# Substitutions in a nanobody directed at a DUF6894 family protein

The target was a DUF6894 family protein from Acetobacteraceae, possibly a single domain of it.

Target sequence: MPRFFFDIDDGETQSTDEEGTELLDGEAASREATSVLPEIARNRRLGGNRRDLTCDVRNGGGQVIFTTSLSQVGRWLKQPLQEVS

Starting nanobody, numbered sequentially along the chain: EVQLVESGGGLVEAGGSLRLSCVASGLSVLLYRRAWFRQVPGQEREFVSHIGRNGGSTYYADSVKGRFTISRDNAKNAMYLQMNELKPDDTAVYYCAAMVPNGGSPSDSSSADFWGQGTQVTVSS

In silico complex, binder last:
């Protein structure tokens, strides 16, 4: 089976996957990449009101063949400490 | 939700064997490196063993090398630790852990994304 590499960037660090994972094809790899981001987002707390997670899938030739991202943006419409009833 | 559940701990005499299991739930667990750590109360968690995502990359702490064997079955989302020639010093709570490739050293407990609740192993002399 072909081998795919999953590079994850959580907005603070990026690492290159050097081990890889053997999967049936690029569509299988795309599904794995898409599924992992919500799991990481639940368990990693990133600073500020924005988090951006990205997973790039590379093939055995080093080419990025798929990218997926998960973004959450919060913003105050009123400052919590300034809210007086 | 990713959950890791350890089993297989218990009481065993020195020289005996135990096999620990860690079953994970979660669709993307195949992208995680897996590890075993252990902890004696009052001490920091100690690295025991690590296995890569395809099962080909295995690492062991010096204290368990030659006695313990880590393996994984990705079809069952399971990881195993075969512990042979157990010693009283192996007494601890054993934790399984999962970590994605964007972290630090697999032997560093701070690089784990998920932890199980632990299983007790007690080795009597």

All structures and effects on binding described here were computed, and none was measured.

1. The CDR3 substitution S110N left predicted binding unchanged. Neither serine nor asparagine made steady contact with the target, and the starting nanobody remained the working design.

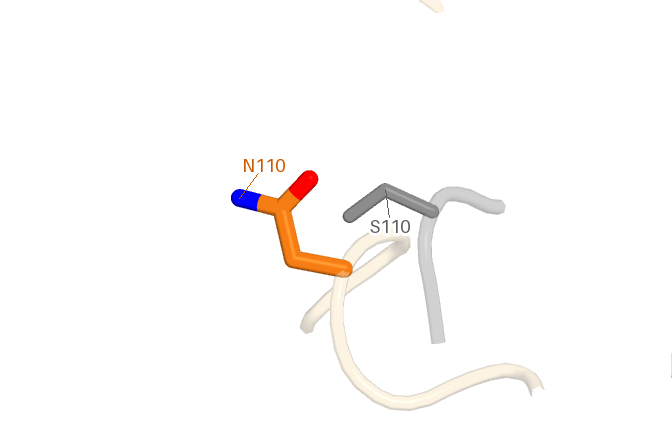
S110N, with no target residue near enough to draw; close-ups show old side chains in gray, new ones in orange and target residues in blue. Here and below, any dashes link polar atoms that lie close in one sampled model; the text counts only contacts that most of the models share.

2. N54T, in CDR2, reduced predicted binding. Asn54 had hydrogen-bonded to the backbone of Gly20 in a target loop, whereas the mutant could not be placed reliably on the target. Threonine branches close to the main chain and may fit this spot poorly.

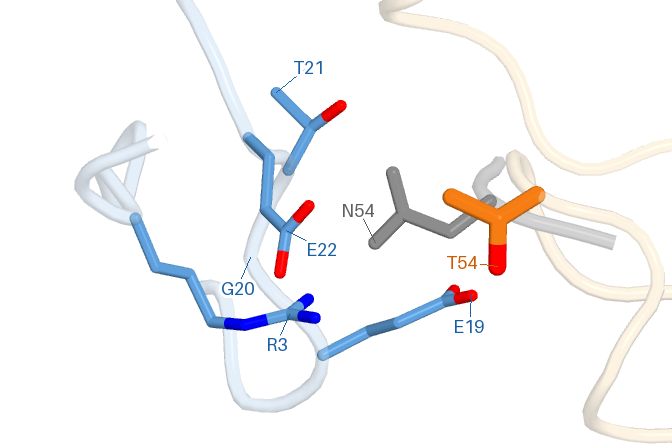
N54T beside target Glu19, Gly20 and Thr21.

3. With S28Y in CDR1, the nanobody was expected to be a weaker binder. Ser28 had lain against a target helix at Val36, hydrogen-bonding to Glu39 through both backbone and side chain. The mutant's binding mode was uncertain, but an aromatic ring was plausibly too bulky here.

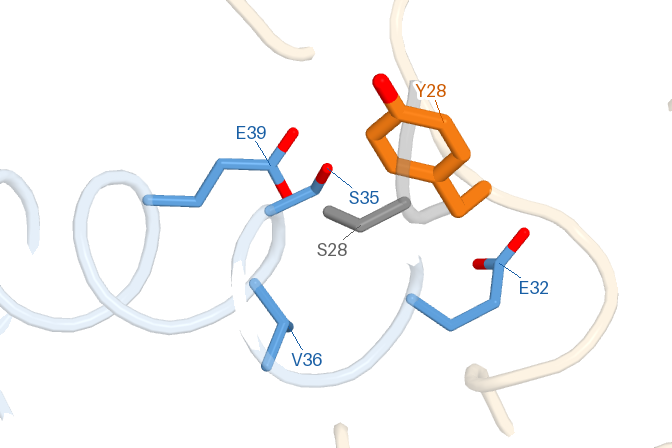
S28Y with target Glu32, Ser35, Val36 and Glu39.

4. G26K, also in CDR1, made no appreciable difference to predicted binding. Like the glycine, the lysine only grazed target Glu39 and formed no salt bridge despite their opposite charges.

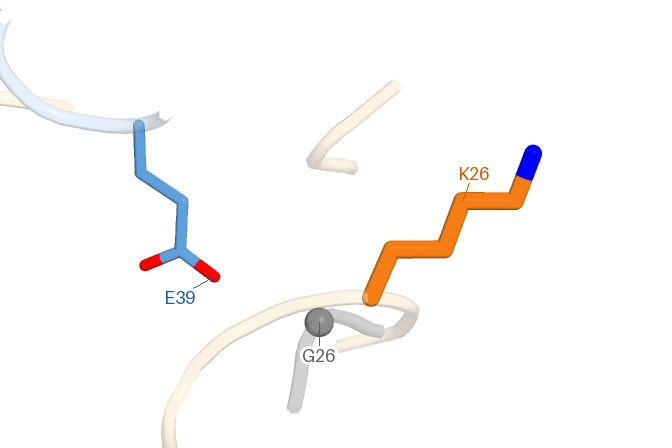
G26K near target Glu39.

5. The CDR2 mutant R53K was a better predicted binder and became the working design. Lysine preserved arginine's salt bridge to target Asp17 and its hydrogen bonds to Glu19 and Thr21. It gave up a hydrogen bond to the Gly20 backbone but now rested against Glu19 as well as Gly20. The slimmer cation may have suited this acidic loop better.

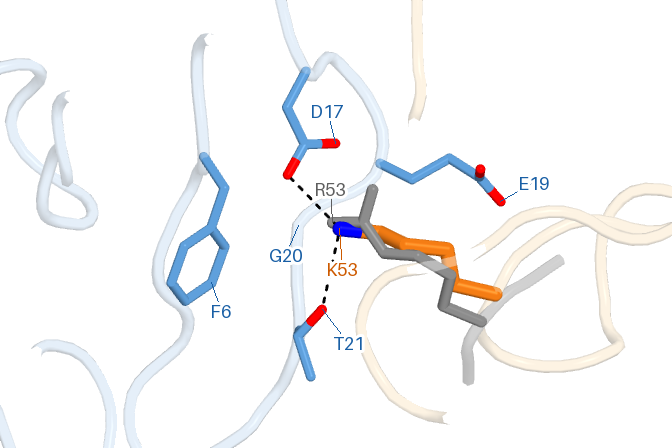
R53K among target Phe6, Asp17, Glu19, Gly20 and Thr21.

6. Combining S28D in CDR1 with V100I and D113A in CDR3 greatly reduced predicted binding. The original residues had hydrogen-bonded to target Glu39, touched Ile8 and paired with Arg44, respectively. No dependable model of the mutant complex emerged. Repulsion between binder Asp28 and target Glu39, or removal of the charge facing Arg44, could have contributed, but the effects were not separated.

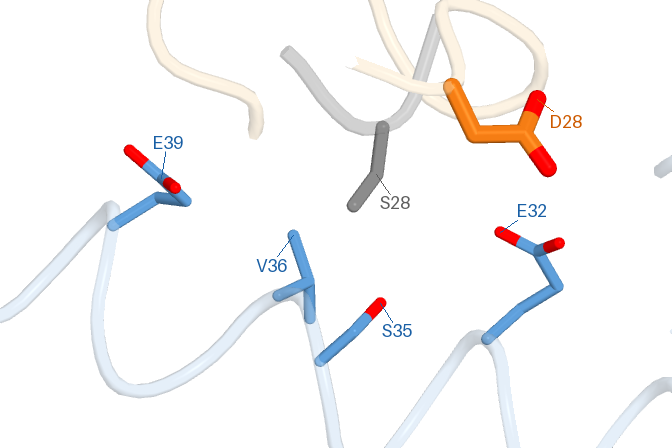
S28D with target Glu32, Ser35, Val36 and Glu39.

7. D113E alone, in CDR3, gave a much poorer predicted binder. The longer glutamate retained aspartate's salt bridge to target Arg44, so the contacts did not explain the decline.

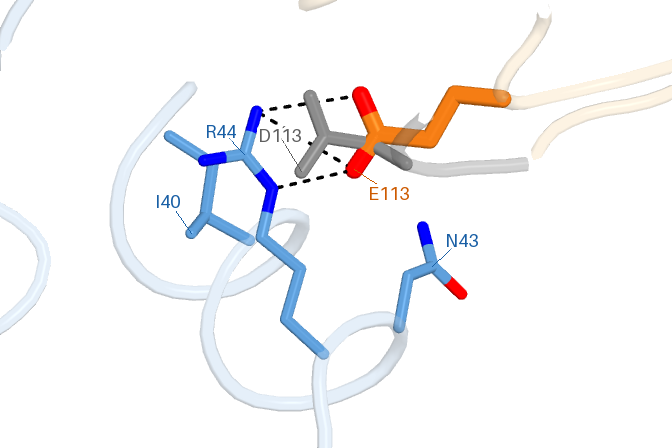
D113E with target Ile40, Asn43 and Arg44.

8. Predicted binding was essentially unchanged by L27H in CDR1. Leucine had brushed target Glu39, while histidine lay against Ser35. Binder Ser28 exchanged its bonds to Glu39 for one to the target's Glu32 backbone, and binder Leu30 lost its bond to target Thr21. New backbone hydrogen bonds from the nanobody's N-terminus to Glu39 may have compensated.

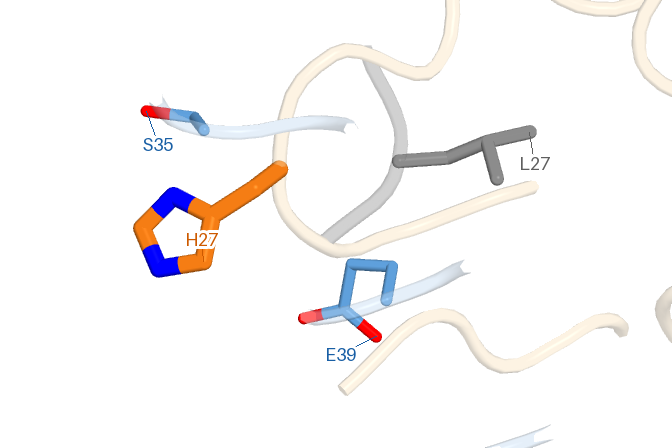
L27H near target Ser35 and Glu39, with the old binder laid onto the new pose.

9. The CDR1 substitution L31A sharply reduced predicted binding. Leu31 had nestled against target Phe6, on a strand, and Glu32 and Val36, on the helix. The mutant's position on the target was uncertain. Alanine was probably too small to fill this largely hydrophobic site.

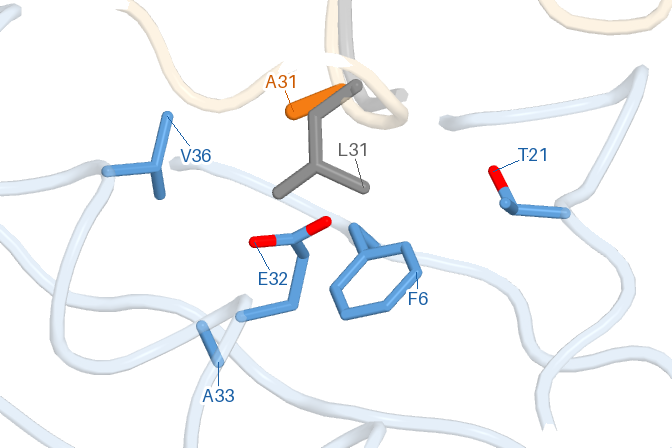
L31A among target Phe6, Thr21, Glu32, Ala33 and Val36.

10. A mutant carrying L30S and Y32F in CDR1 and V100M in CDR3 was expected to be a weaker binder. Ser30 kept the backbone hydrogen bond to target Thr21, and Met100 still touched Ile8. Phe32, lacking tyrosine's hydroxyl, stayed against target Val36 but lost the hydrogen bond to Glu39 and the contact with Ile40. Binder Ser28 also released Glu39. Poorer pairing of that carboxylate was a possible cause, though no substitution was tested alone.

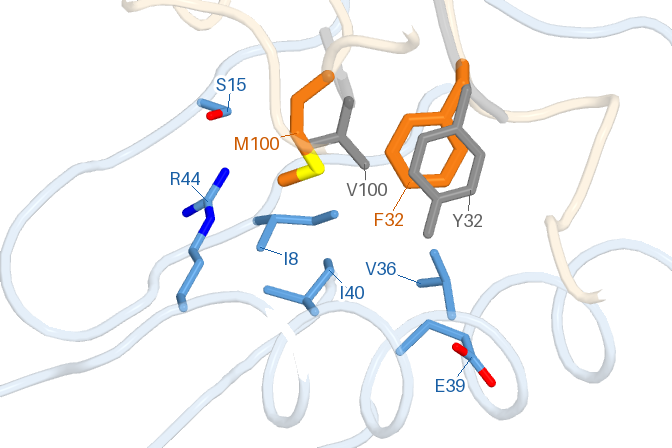
V100M and Y32F with target Ile8, Val36, Glu39 and Ile40.

11. S28T, in CDR1, improved predicted binding and was carried into the working design. Threonine kept serine's hydrogen bonds to target Glu39 and added close contact with Glu32 and Val36, while binder Leu30 settled against target Thr21. The extra methyl group apparently filled space along the helix without sacrificing the hydroxyl.

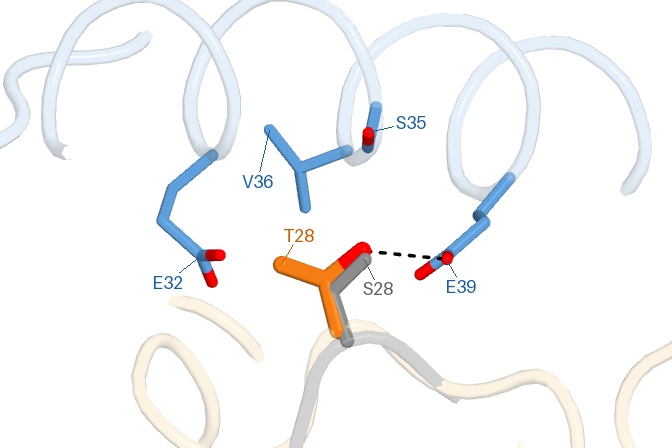
S28T with target Glu32, Ser35, Val36 and Glu39.

12. Retested in CDR3 alongside Thr28, D113E left predicted binding about the same and was not retained. Glutamate kept the Arg44 salt bridge and Asn43 backbone-mediated bond, added a side-chain hydrogen bond to Asn43, and lay against these target residues and Ile40. Binder Thr28 gained a bond to target Ser35, but binder Leu30 and Val100 lost packing against Thr21 and Ile8. The contrast with mutant 7 suggested that the effect depended on the surrounding sequence.

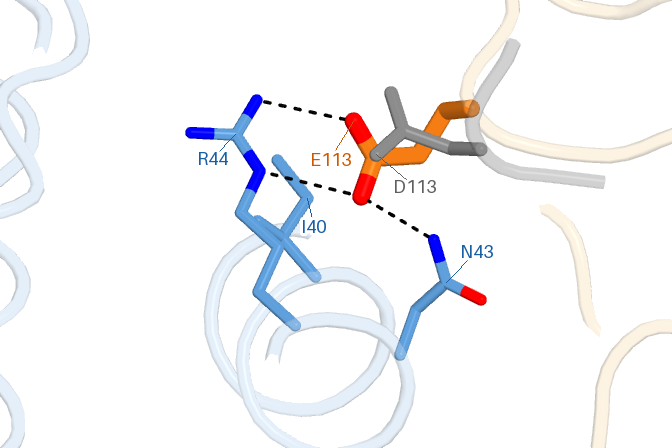
D113E beside target Ile40, Asn43 and Arg44.

13. Together, the CDR3 substitutions V100L, A112V and D113E produced a better predicted binder, and all entered the working design. Leu100 kept valine's contacts with target Ile8 and Ile40 and also reached Ser15. Glu113 again held Arg44 and added a hydrogen bond to Asn43, while position 112 made no steady contact before or after. Fuller packing by leucine was a plausible contribution, but was not isolated.

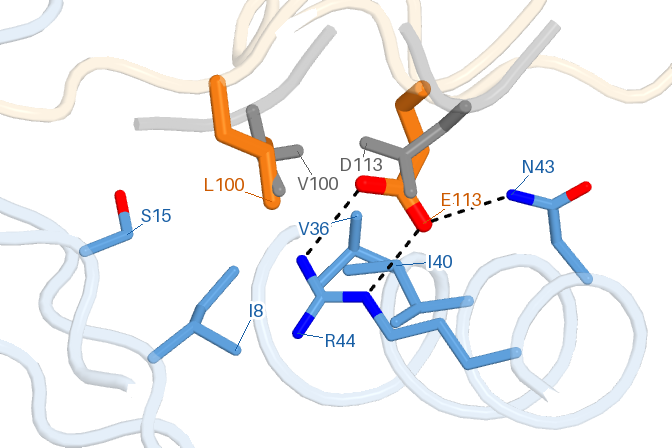
V100L and D113E with target Ile8, Ser15, Ile40, Asn43 and Arg44.

14. N54S, in CDR2, had no clear effect on predicted binding. Serine lost asparagine's hydrogen bond to the target's Gly20 backbone and only skimmed Glu19. That bond therefore seemed dispensable, pointing to threonine's shape as the likelier difficulty in mutant 2.

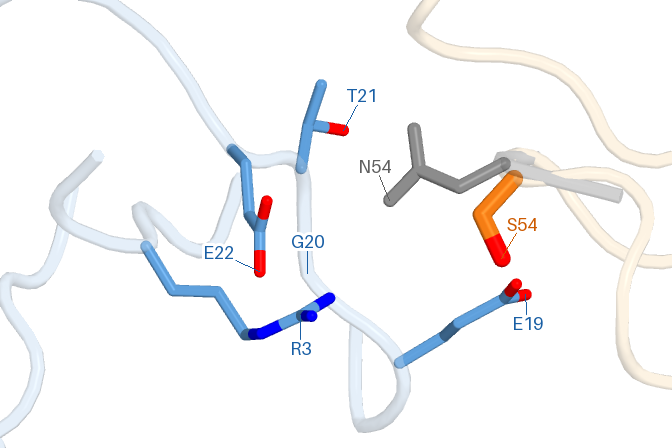
N54S beside target Glu19, Gly20 and Thr21.

15. Introducing T28W and L30A in CDR1 with G52R in CDR2 gave a far poorer predicted binder. Trp28 still touched target Val36 but lost threonine's hydrogen bonds to Ser35 and Glu39, and Ala30 largely withdrew from Thr21. Arg52 pressed against target Glu19, which glycine had scarcely reached, without forming a salt bridge. Binder Tyr32 also let go of Glu39. The result fitted a size limit at position 28, although any of the substitutions could have contributed.

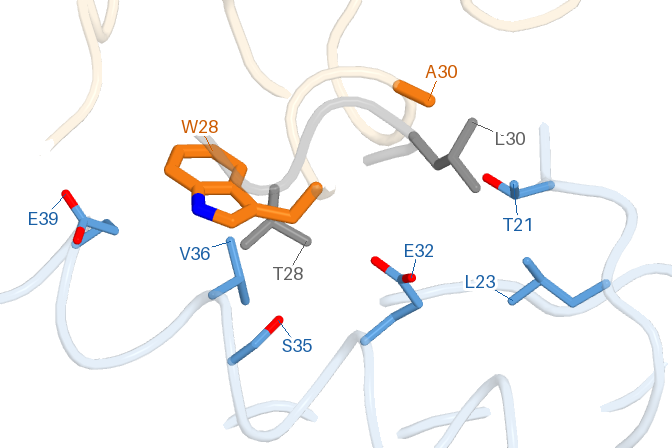
T28W and L30A with target Thr21, Glu32, Ser35, Val36 and Glu39.

16. The CDR1 mutant R33E was expected to be a stronger binder and became the working design. Arginine had made only glancing contact with target Glu19, and glutamate put a like charge near it, which would ordinarily be unfavorable. However, binder Asn54 gained hydrogen bonding and packing with Glu19, and binder Tyr32 reached target Ile40. The benefit may thus have been indirect.

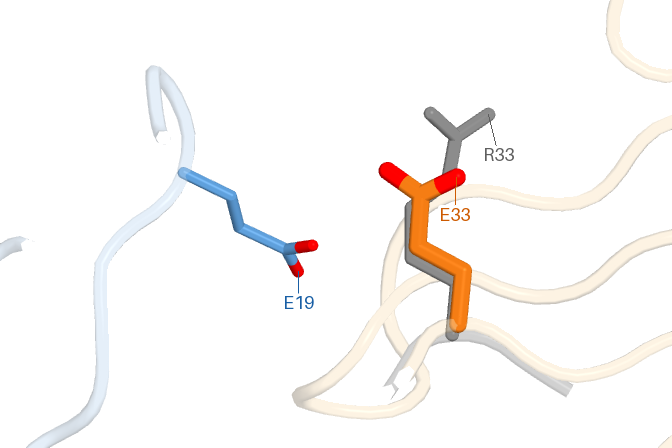
R33E near target Glu19.

17. E33S in CDR1, G55S in CDR2 and E113D in CDR3 together reduced predicted binding markedly. Neither serine made steady contact, whereas both predecessors had been near target Glu19. Asp113 kept the Arg44 salt bridge but lost the contact with Ile40 and the side-chain bond to Asn43. Binder Leu30 and Tyr32 also lost packing, so the decline could not be assigned to one position.

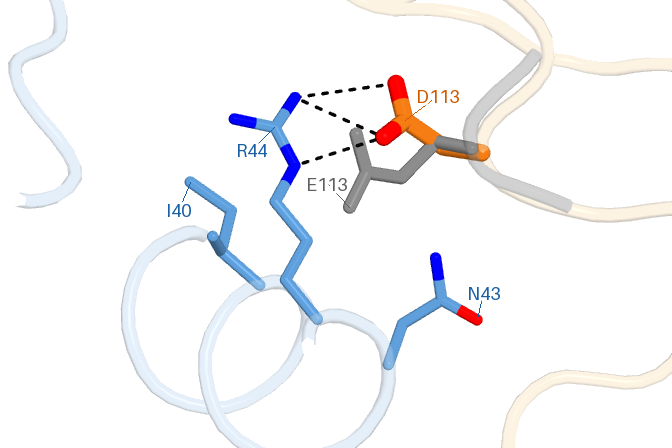
E113D with target Ile40, Asn43 and Arg44.

18. After G103Q in CDR3, predicted binding stayed level, and the substitution was not kept. Where glycine had made no steady contact, glutamine lay against target Gln14 and Ser15 and hydrogen-bonded to Arg44. Why these additions brought no gain was not evident.

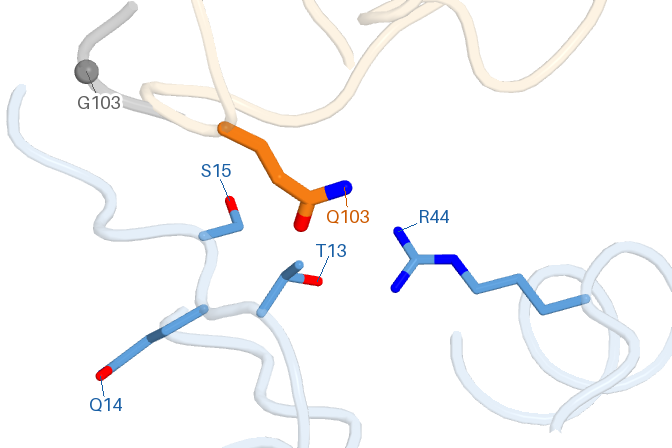
G103Q with target Thr13, Gln14, Ser15 and Arg44, with the old binder laid onto the new pose.

The best design was mutant 16, carrying S28T, R33E, R53K, V100L, A112V and D113E. Its interface was modelled with confidence, and it was a far better predicted binder than the starting nanobody.

Final sequence: EVQLVESGGGLVEAGGSLRLSCVASGLTVLLYERAWFRQVPGQEREFVSHIGKNGGSTYYADSVKGRFTISRDNAKNAMYLQMNELKPDDTAVYYCAAMLPNGGSPSDSSSVEFWGQGTQVTVSS

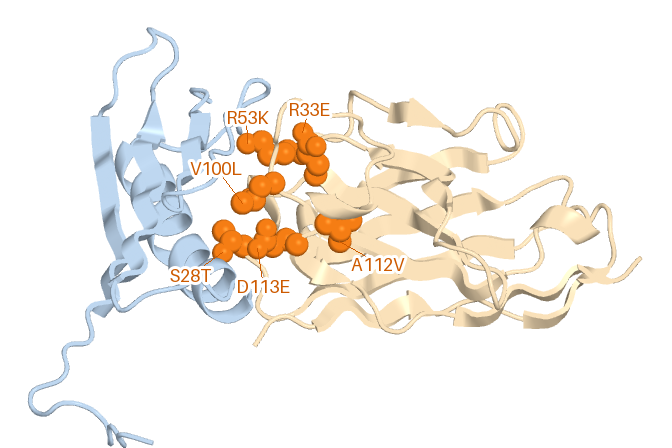
The final complex, with the target in pale blue, the binder in pale orange and side chains that differ from the start as orange spheres.

The predictions favored a binder that covered the target's hydrophobic patch and paired with the charges around it. Binder Leu31 lay against target Phe6 and Val36, and Leu100 against Ile8 and Ile40. Target Glu39 was best served by a small hydroxyl-bearing residue at binder position 28, preferably threonine, with Tyr32 also hydrogen-bonding and Val2 and Phe114 alongside. The target's Asp17 loop favored lysine over arginine at position 53 and accepted asparagine or serine at 54. Target Arg44 paired with an acid at 113, where the preferred length depended on context. Glutamate outperformed arginine at binder position 33, despite the nearby target Glu19.

The predictions disfavored shrinking Leu31, threonine at 54 and aromatic bulk at 28. Aspartate at 28 and removal of the Tyr32 hydroxyl were also suspect, though tested only in combinations. Substitutions at the margins, at binder positions 26, 27, 103 and 110, offered no predicted advantage even when they added contacts.